Side-chain substitutions in a minibinder for a cation:proton antiporter regulatory subunit

The target, a Bacillaceae cation:proton antiporter regulatory subunit or one domain of it, has the sequence: MAFSDLIIEGCKVEKGAKSIGRTLGELAVRQNYDVTVIAIIKHNQDKLLNPGADALIEENDTLVLSGERNHLKKLSHQFL

The starting design is a 75-residue minibinder: SDKELREKVKSIIREAIRALEQGEPSIEPAEEALEIAAAYKFLKSGRKTIDLGPFKNASIKELKEILEEFLKELD

Modelled complex:
Amino acid sequence: MAFSDLIIEGCKVEKGAKSIGRTLGELAVRQNYDVTVIAIIKHNQDKLLNPGADALIEENDTLVLSGERNHLKKLSHQFL
Amino acid sequence: SDKELREKVKSIIREAIRALEQGEPSIEPAEEALEIAAAYKFLKSGRKTIDLGPFKNASIKELKEILEEFLKELD
Repeated sequence: MAFSDLIIEGCKVEKGAKSIGRTLGELAVRQNYDVTVIAIIKHNQDKLLNPGADALIEENDTLVLSGERNHLKKLSHQFL
Repeated sequence: SDKELREKVKSIIREAIRALEQGEPSIEPAEEALEIAAAYKFLKSGRKTIDLGPFKNASIKELKEILEEFLKELD
């Protein structure tokens, strides 16, 4: 039985990222990329586990993502 | 606080294990608990990547064993 490339990875929201100022719901990352945002490390280091659709993405947040490695790369390239 | 977050993760894992033991038809709660537990370990370890491959095709018995190991590690 083949193992998949399913991972959890942290992706920092860098200056200039297109996701800044949008909510998780507005990005619809699960629907569009088959990736789950399972936690957010806020820029002040607060940790939000299992954030809701209204969670806001801000500069220097770290999104903790679950999904296939290639899907995570695509999401990161396009929005982070 | 970190202690409150850890206790919440433990509670989620315990509920998922109980659901598996009671024969609940969906394994989605167990899979979700596993992702949350792995995310918590990611947050505490400072590592950049955690491999979730071992649970993708896991049987109900294997999922329960994995969740029990995570619970033990959180103690």

The site consists mostly of target strands. One runs from Leu6 to Gly10, and the binder meets it through backbone hydrogen bonds from Ile50 and Leu52. The others present a largely hydrophobic surface, including Ile38, Ile41, Leu49 and Val64, to the binder's second helix. Polar target residues such as Lys47, Asn50, Ser66 and Arg69 complete the site. All structures and outcomes here come from computation, and none is measured. Each mutant is compared with the reference, the best design up to that point.

The first mutant changes Ile36 to Gln in the binder's second helix, where the isoleucine rests against target Leu49. The substitution is predicted to be damaging, and the starting design remains the reference. The mutant cannot be placed reliably on the target, so its contacts are unknown. A polar amide is probably a poor partner for this hydrophobic surface.

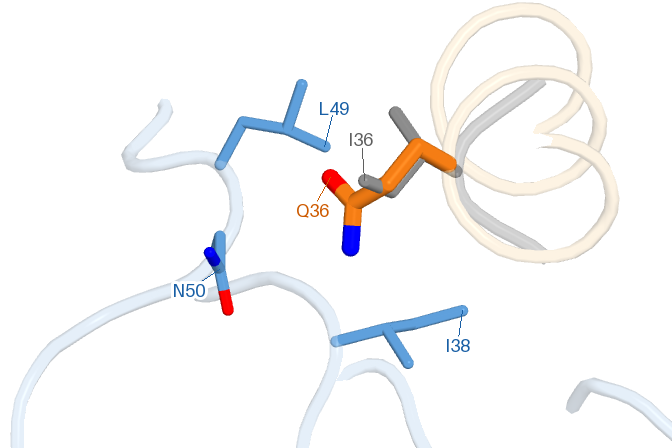
Binder Ile36 to Gln beside target Ile38, Leu49 and Asn50, with the old side chain gray, the new one orange and target residues blue. The close-ups each come from a single predicted structure, whose polar contacts are dashed; a bond that most other predictions lack is treated as absent in the text.

On the same helix, Ala38 only grazes target Ile8. Changing Ala38 to Leu is predicted to be advantageous, and this mutant becomes the reference. The leucine lies properly against Ile8, which suggests that it fills hydrophobic space a methyl group leaves empty.

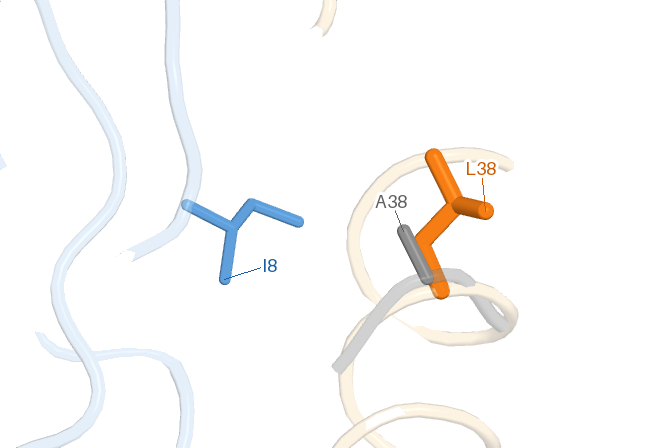
Binder Ala38 to Leu beside target Ile8.

The next mutant combines Leu43 to Ala in the second helix, Thr49 to Gln in the binder's strand and Gly53 to Leu in the following loop. Leu43 contacts target Ala39, Ile41 and Lys47, Thr49 contacts target Ile7, and Gly53 brushes target Leu6. The mutant scores far below the reference and is discarded. It yields no dependable model of the complex, and this comparison alone cannot assign the loss to any one substitution.

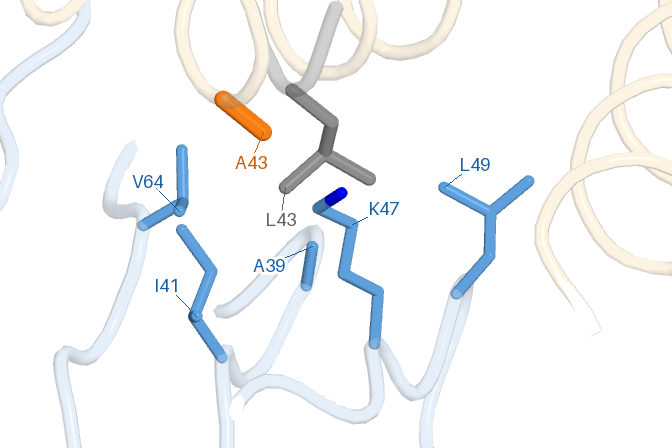
Binder Leu43 to Ala, from the triple mutant, near target Ala39, Ile41 and Lys47.

Glu15, in the binder's first helix, makes no lasting contact with the target. Glu15 to Gly is predicted to be tolerated, leaving the reference unchanged. The glycine makes no such contact either, and its usual cost to helix stability is not evident in the outcome.

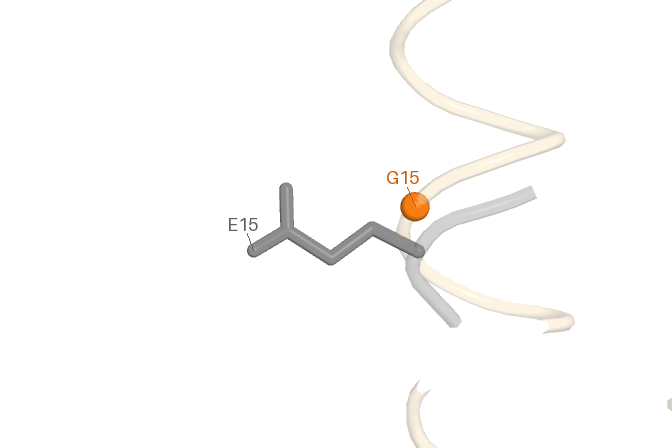
Binder Glu15 to Gly, with no target residue near enough to show.

Leu43 to Tyr puts an aromatic ring at the binder position facing target Ala39, Ile41 and Lys47. This is predicted to be severely damaging, and the leucine stays. No binding arrangement emerges with confidence. The rigid ring and its hydroxyl may be too large or too polar for the space.

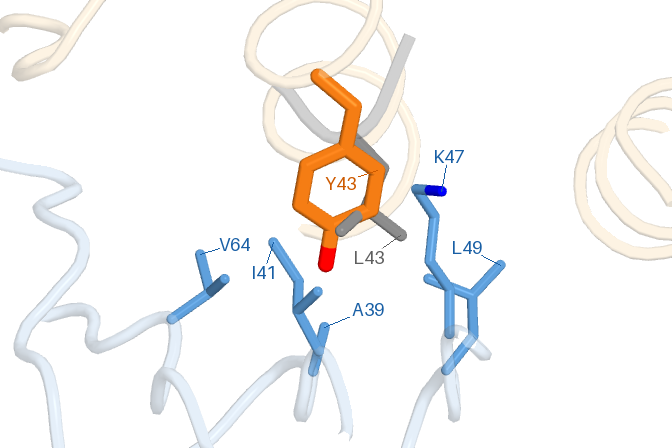
Binder Leu43 to Tyr near target Ala39, Ile41 and Lys47.

Leu43 to Ala is then made alone, shortening the side chain that meets those same target residues. It scores far below the reference, again without a reliable placement, and is dropped. This substitution is therefore sufficient to explain the earlier triple mutant. Taken with the tyrosine, it suggests that the position needs a medium-sized hydrophobic side chain.

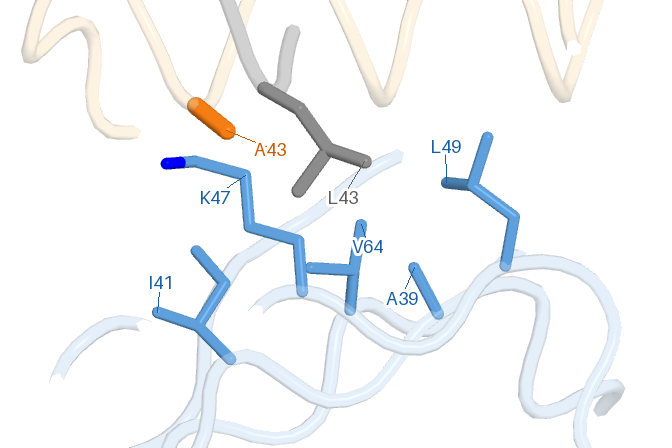
Binder Leu43 to Ala as a single substitution, near target Ala39, Ile41 and Lys47.

In the binder's first helix, Lys8 just reaches target Leu49. Lys8 to Arg scores level with the reference and is not retained. The arginine hydrogen-bonds to the backbone of Leu49, and binder Leu5 gains contact with target Lys47. The new bond may bring little because it replaces bonds that both partners would otherwise make with water.

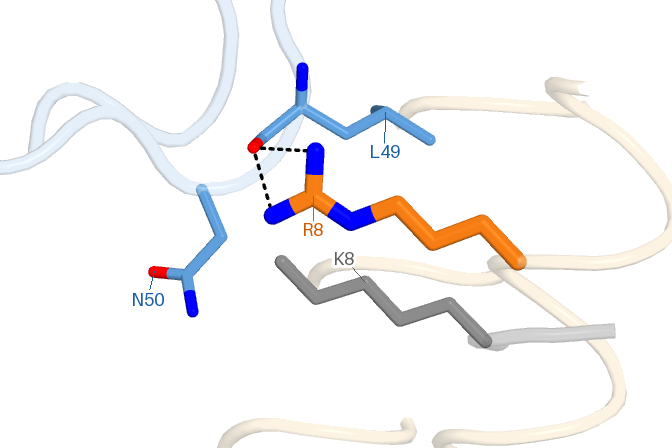
Binder Lys8 to Arg beside target Leu49 and Asn50.

Gly53 to Met adds a side chain where the binder's loop only skims target Leu6. The mutant scores above the reference and replaces it. The methionine settles against Leu6, and the likely benefit is that a flexible nonpolar chain now covers more of that leucine.

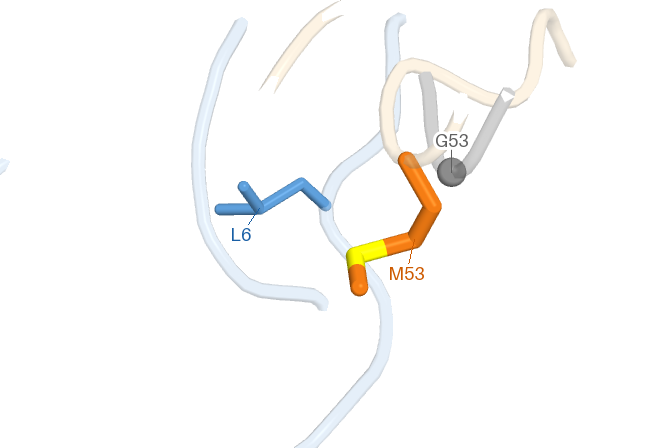
Binder Gly53 to Met beside target Leu6.

Ile50, in the binder's strand, shares a backbone hydrogen bond with target Ile8. Ile50 to Glu is predicted to be damaging and is rejected. The backbone bond survives and binder Glu35 gains contact with target Ile38, but binder Leu38 loses target Ile8, and binder Thr49 loses both Ile7 and a hydrogen bond to Glu9 on the target. Replacing a strand-favoring hydrophobic residue with a charged one appears to unsettle its neighbors.

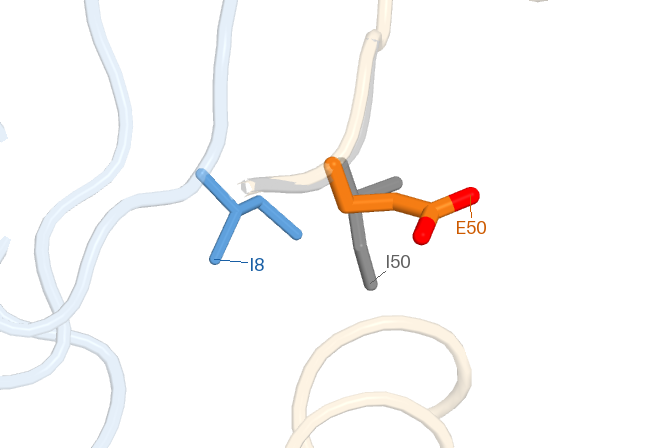
Binder Ile50 to Glu beside target Ile8.

Leu5, in the binder's first helix, lies against target Lys47 and Leu49. The change of Leu5 to Lys is predicted to be tolerated, and the reference stands. The lysine keeps the contact with Lys47 but gives up Leu49, so that particular contact seems to contribute little.

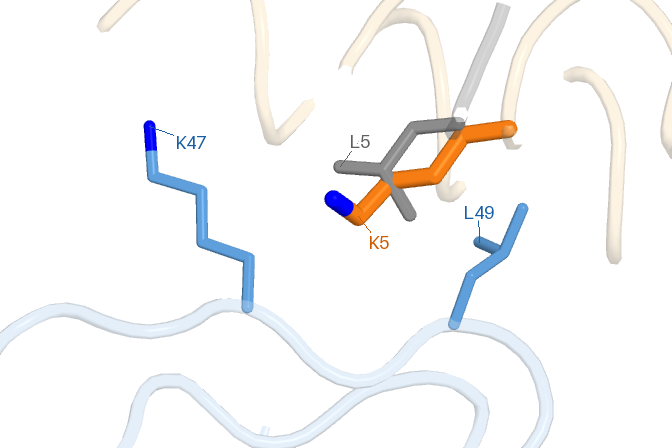
Binder Leu5 to Lys beside target Lys47 and Leu49.

Thr49 to Glu alters the binder strand residue that touches target Ile7 and hydrogen-bonds to target Glu9. It is predicted to be advantageous and is carried forward. The glutamate forms a salt bridge with target Arg69, although it also lies against the similarly charged Glu9. The attraction to the arginine apparently outweighs that repulsion.

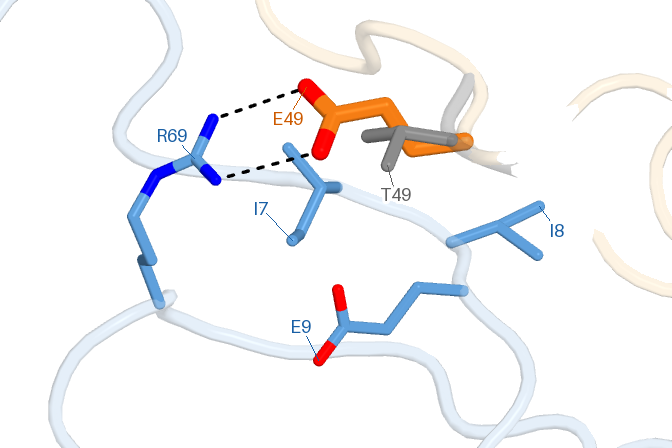
Binder Thr49 to Glu among target Ile7, Ile8, Glu9 and Arg69.

The binder's loop residue Lys56 touches target Ser4 and pairs with target Glu68 in the starting design, but has no persistent partner in the current reference. Lys56 to Leu scores below the reference, so the lysine is kept. The leucine does gain a contact, with target Phe3, and the contacts therefore do not explain the loss.

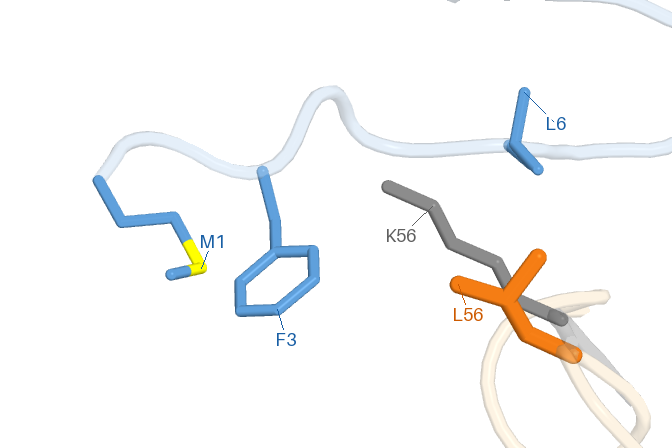
Binder Lys56 to Leu near target Met1, Phe3 and Leu6.

Leu43 to Ile changes the branching of the binder side chain that meets target Ala39, Ile41 and Lys47. The mutant scores above the reference and takes its place. Isoleucine retains Ile41 and Lys47 but no longer reaches Ala39, so the gain does not come from additional partners. Unlike alanine and tyrosine, it preserves the volume and nonpolar character of leucine, and its shape may simply fit better.

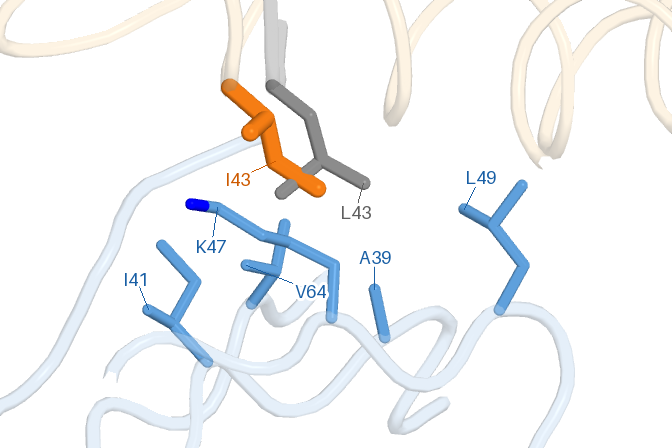
Binder Leu43 to Ile near target Ala39, Ile41 and Lys47.

Binder Glu49 now touches target Ile7, sits close to Glu9 and forms the salt bridge with Arg69. Reversing its charge, with Glu49 to Lys, is predicted to be severely damaging, and the glutamate stays. The lysine places a positive charge near Arg69, and a new contact between binder Lys56 and target Leu6 does not compensate. Together, the threonine, glutamate and lysine variants suggest that Arg69, more than Glu9, sets the charge preferred here.

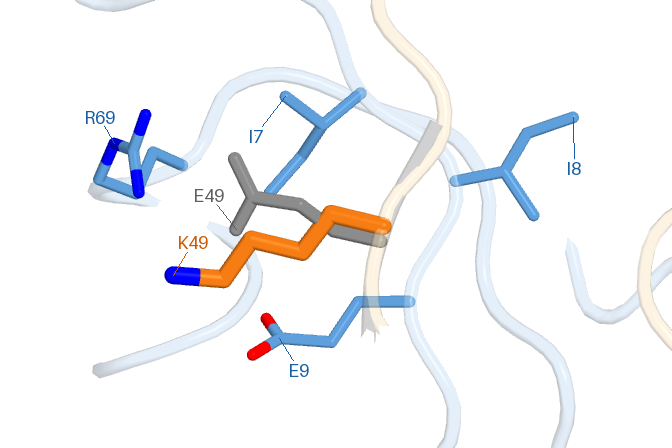
Binder Glu49 to Lys among target Ile7, Ile8, Glu9 and Arg69.

Another mutant joins Glu32 to His and Phe42 to Met, both in the second helix, with Ile50 to Val in the strand. Glu32 hydrogen-bonds to target Asn50, Phe42 contacts target Ile8, Glu9, Gly10 and Val64, and Ile50 makes the backbone bond to Ile8. The combination is predicted to be advantageous and becomes the reference. His32 both bonds to Asn50 and rests against it, Met42 keeps only Ile8 and Val64, and Val50 preserves the backbone bond. Binder Ile36 also gains target Ile38, while binder Glu49 shifts from target Ile7 to Glu9. The helix may be seated better, but no single substitution can take the credit.

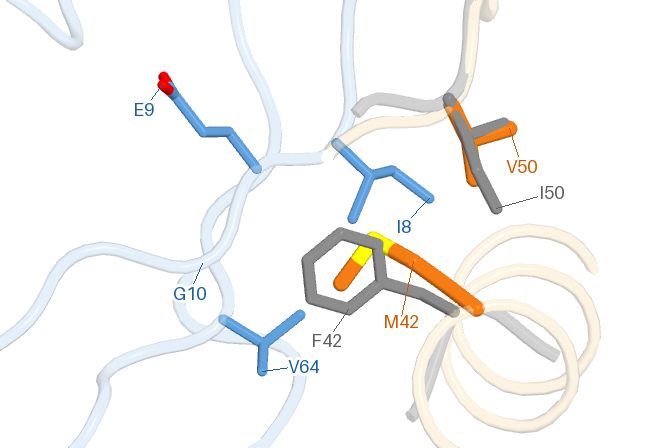
Binder Phe42 to Met and Ile50 to Val near target Ile8, Glu9, Gly10 and Val64.

Met42 to Lys, Asp51 to Leu and Leu52 to Phe are next made together. Met42 contacts target Ile8 and Val64, and Asp51, in the strand, grazes target Leu6. Leu52 bonds to the backbone of Leu6 and lies along Leu6, Ile7 and Ile8. The mutant scores far below the reference and is set aside. Its placement is too uncertain for contacts to be read. A charge on the hydrophobic surface at position 42 and crowding at position 52 are both plausible causes, but neither is isolated.

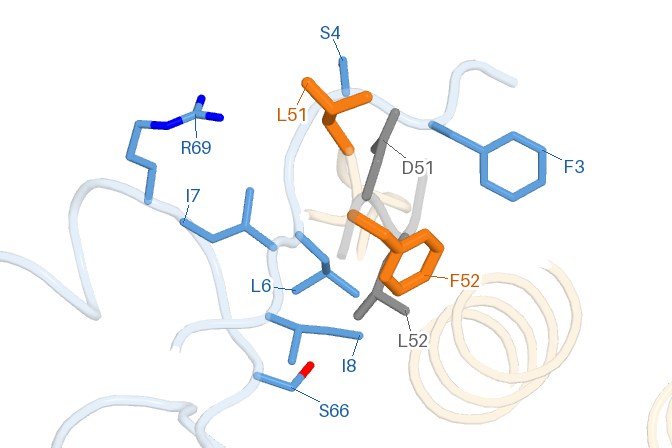
Binder Leu52 to Phe and Asp51 to Leu near target residues including Leu6, Ile7 and Ile8.

Glu15 to Gly and Gln22 to Lys, in the first helix, are combined with Ala58 to Leu in a loop. None of the original residues consistently touches the target. The set is predicted to be tolerated and is not adopted. The replacements also stay clear of the target, which probably explains the unchanged outcome.

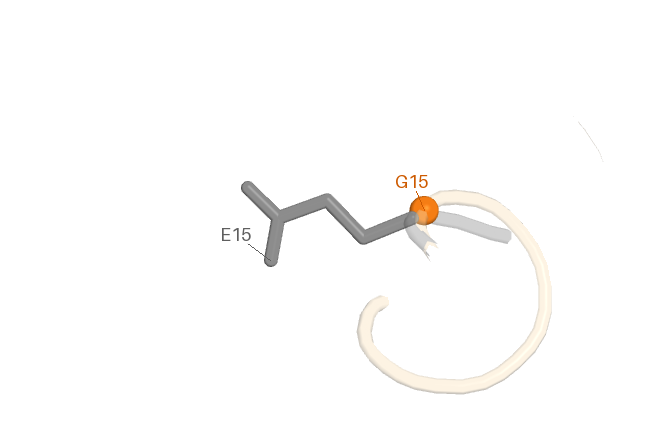
Binder Glu15 to Gly, from the combined mutant, with no target residue within drawing range.

Glu65 to Lys reverses a charge in the binder's third helix, at a position with no regular target partner. The mutant scores about the same as the reference, which is retained. The lysine finds no partner either, so this charge seems unimportant to the modelled interface.

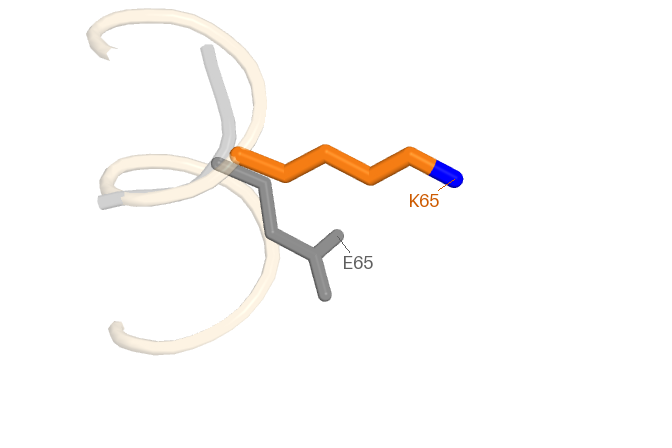
Binder Glu65 to Lys, with no target residue nearby to draw.

One turn along that helix, binder Glu68 likewise has no stable contact with the target. Glu68 to Lys is predicted to be tolerated, and the reference is again unchanged. The lysine also remains unengaged, suggesting that charge matters mainly where it faces a charged target residue, as at position 49.

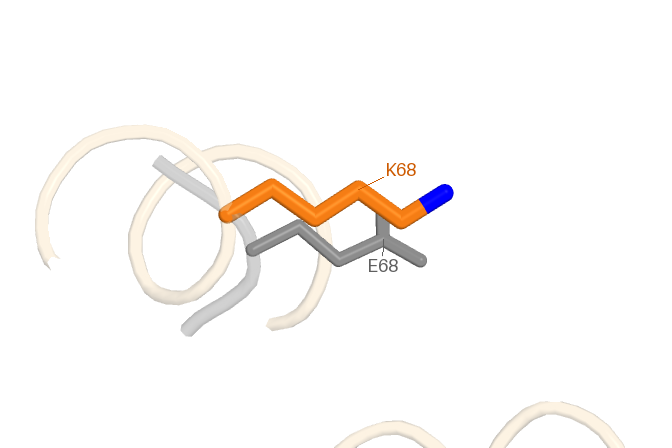
Binder Glu68 to Lys, too far from the target for any of its residues to appear.

The best design overall carries Glu32 to His, Ala38 to Leu, Phe42 to Met, Leu43 to Ile, Thr49 to Glu, Ile50 to Val and Gly53 to Met. It scores far above the starting design, and its interface is predicted with confidence.

Its sequence is: SDKELREKVKSIIREAIRALEQGEPSIEPAEHALEIALAYKMIKSGRKEVDLMPFKNASIKELKEILEEFLKELD

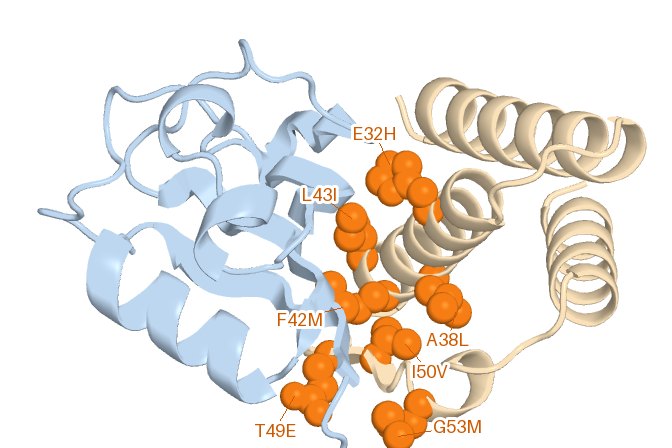
The final complex, with the target pale blue, the binder pale orange and side chains that differ from the start shown as orange spheres.

For this target, the predictions favor a binder that pairs with the backbone of Leu6 and Ile8 while covering the adjoining hydrophobic surface. Binder positions 50 and 52 supply the pairing, with a branched nonpolar residue such as valine or isoleucine at 50 and, in the best design, leucine at 52. Leucine at 38 and methionine at 53 extend the coverage of target Ile8 and Leu6. On the second helix, position 36 is better hydrophobic against target Ile38 and Leu49, and position 43 calls for a medium-sized aliphatic residue against target Ile41 and Lys47, with isoleucine the best of those tried. Glutamate is preferred at 49, opposite target Arg69. Histidine at 32, by target Asn50, and methionine at 42, over target Ile8 and Val64, are supported only as part of a combination.

The predictions argue against glutamine at 36, alanine or tyrosine at 43, a positive charge at 49, an acid at 50 and leucine at 56. The substitutions tried in the first and third helices make little difference, and an added contact does not by itself strengthen predicted binding.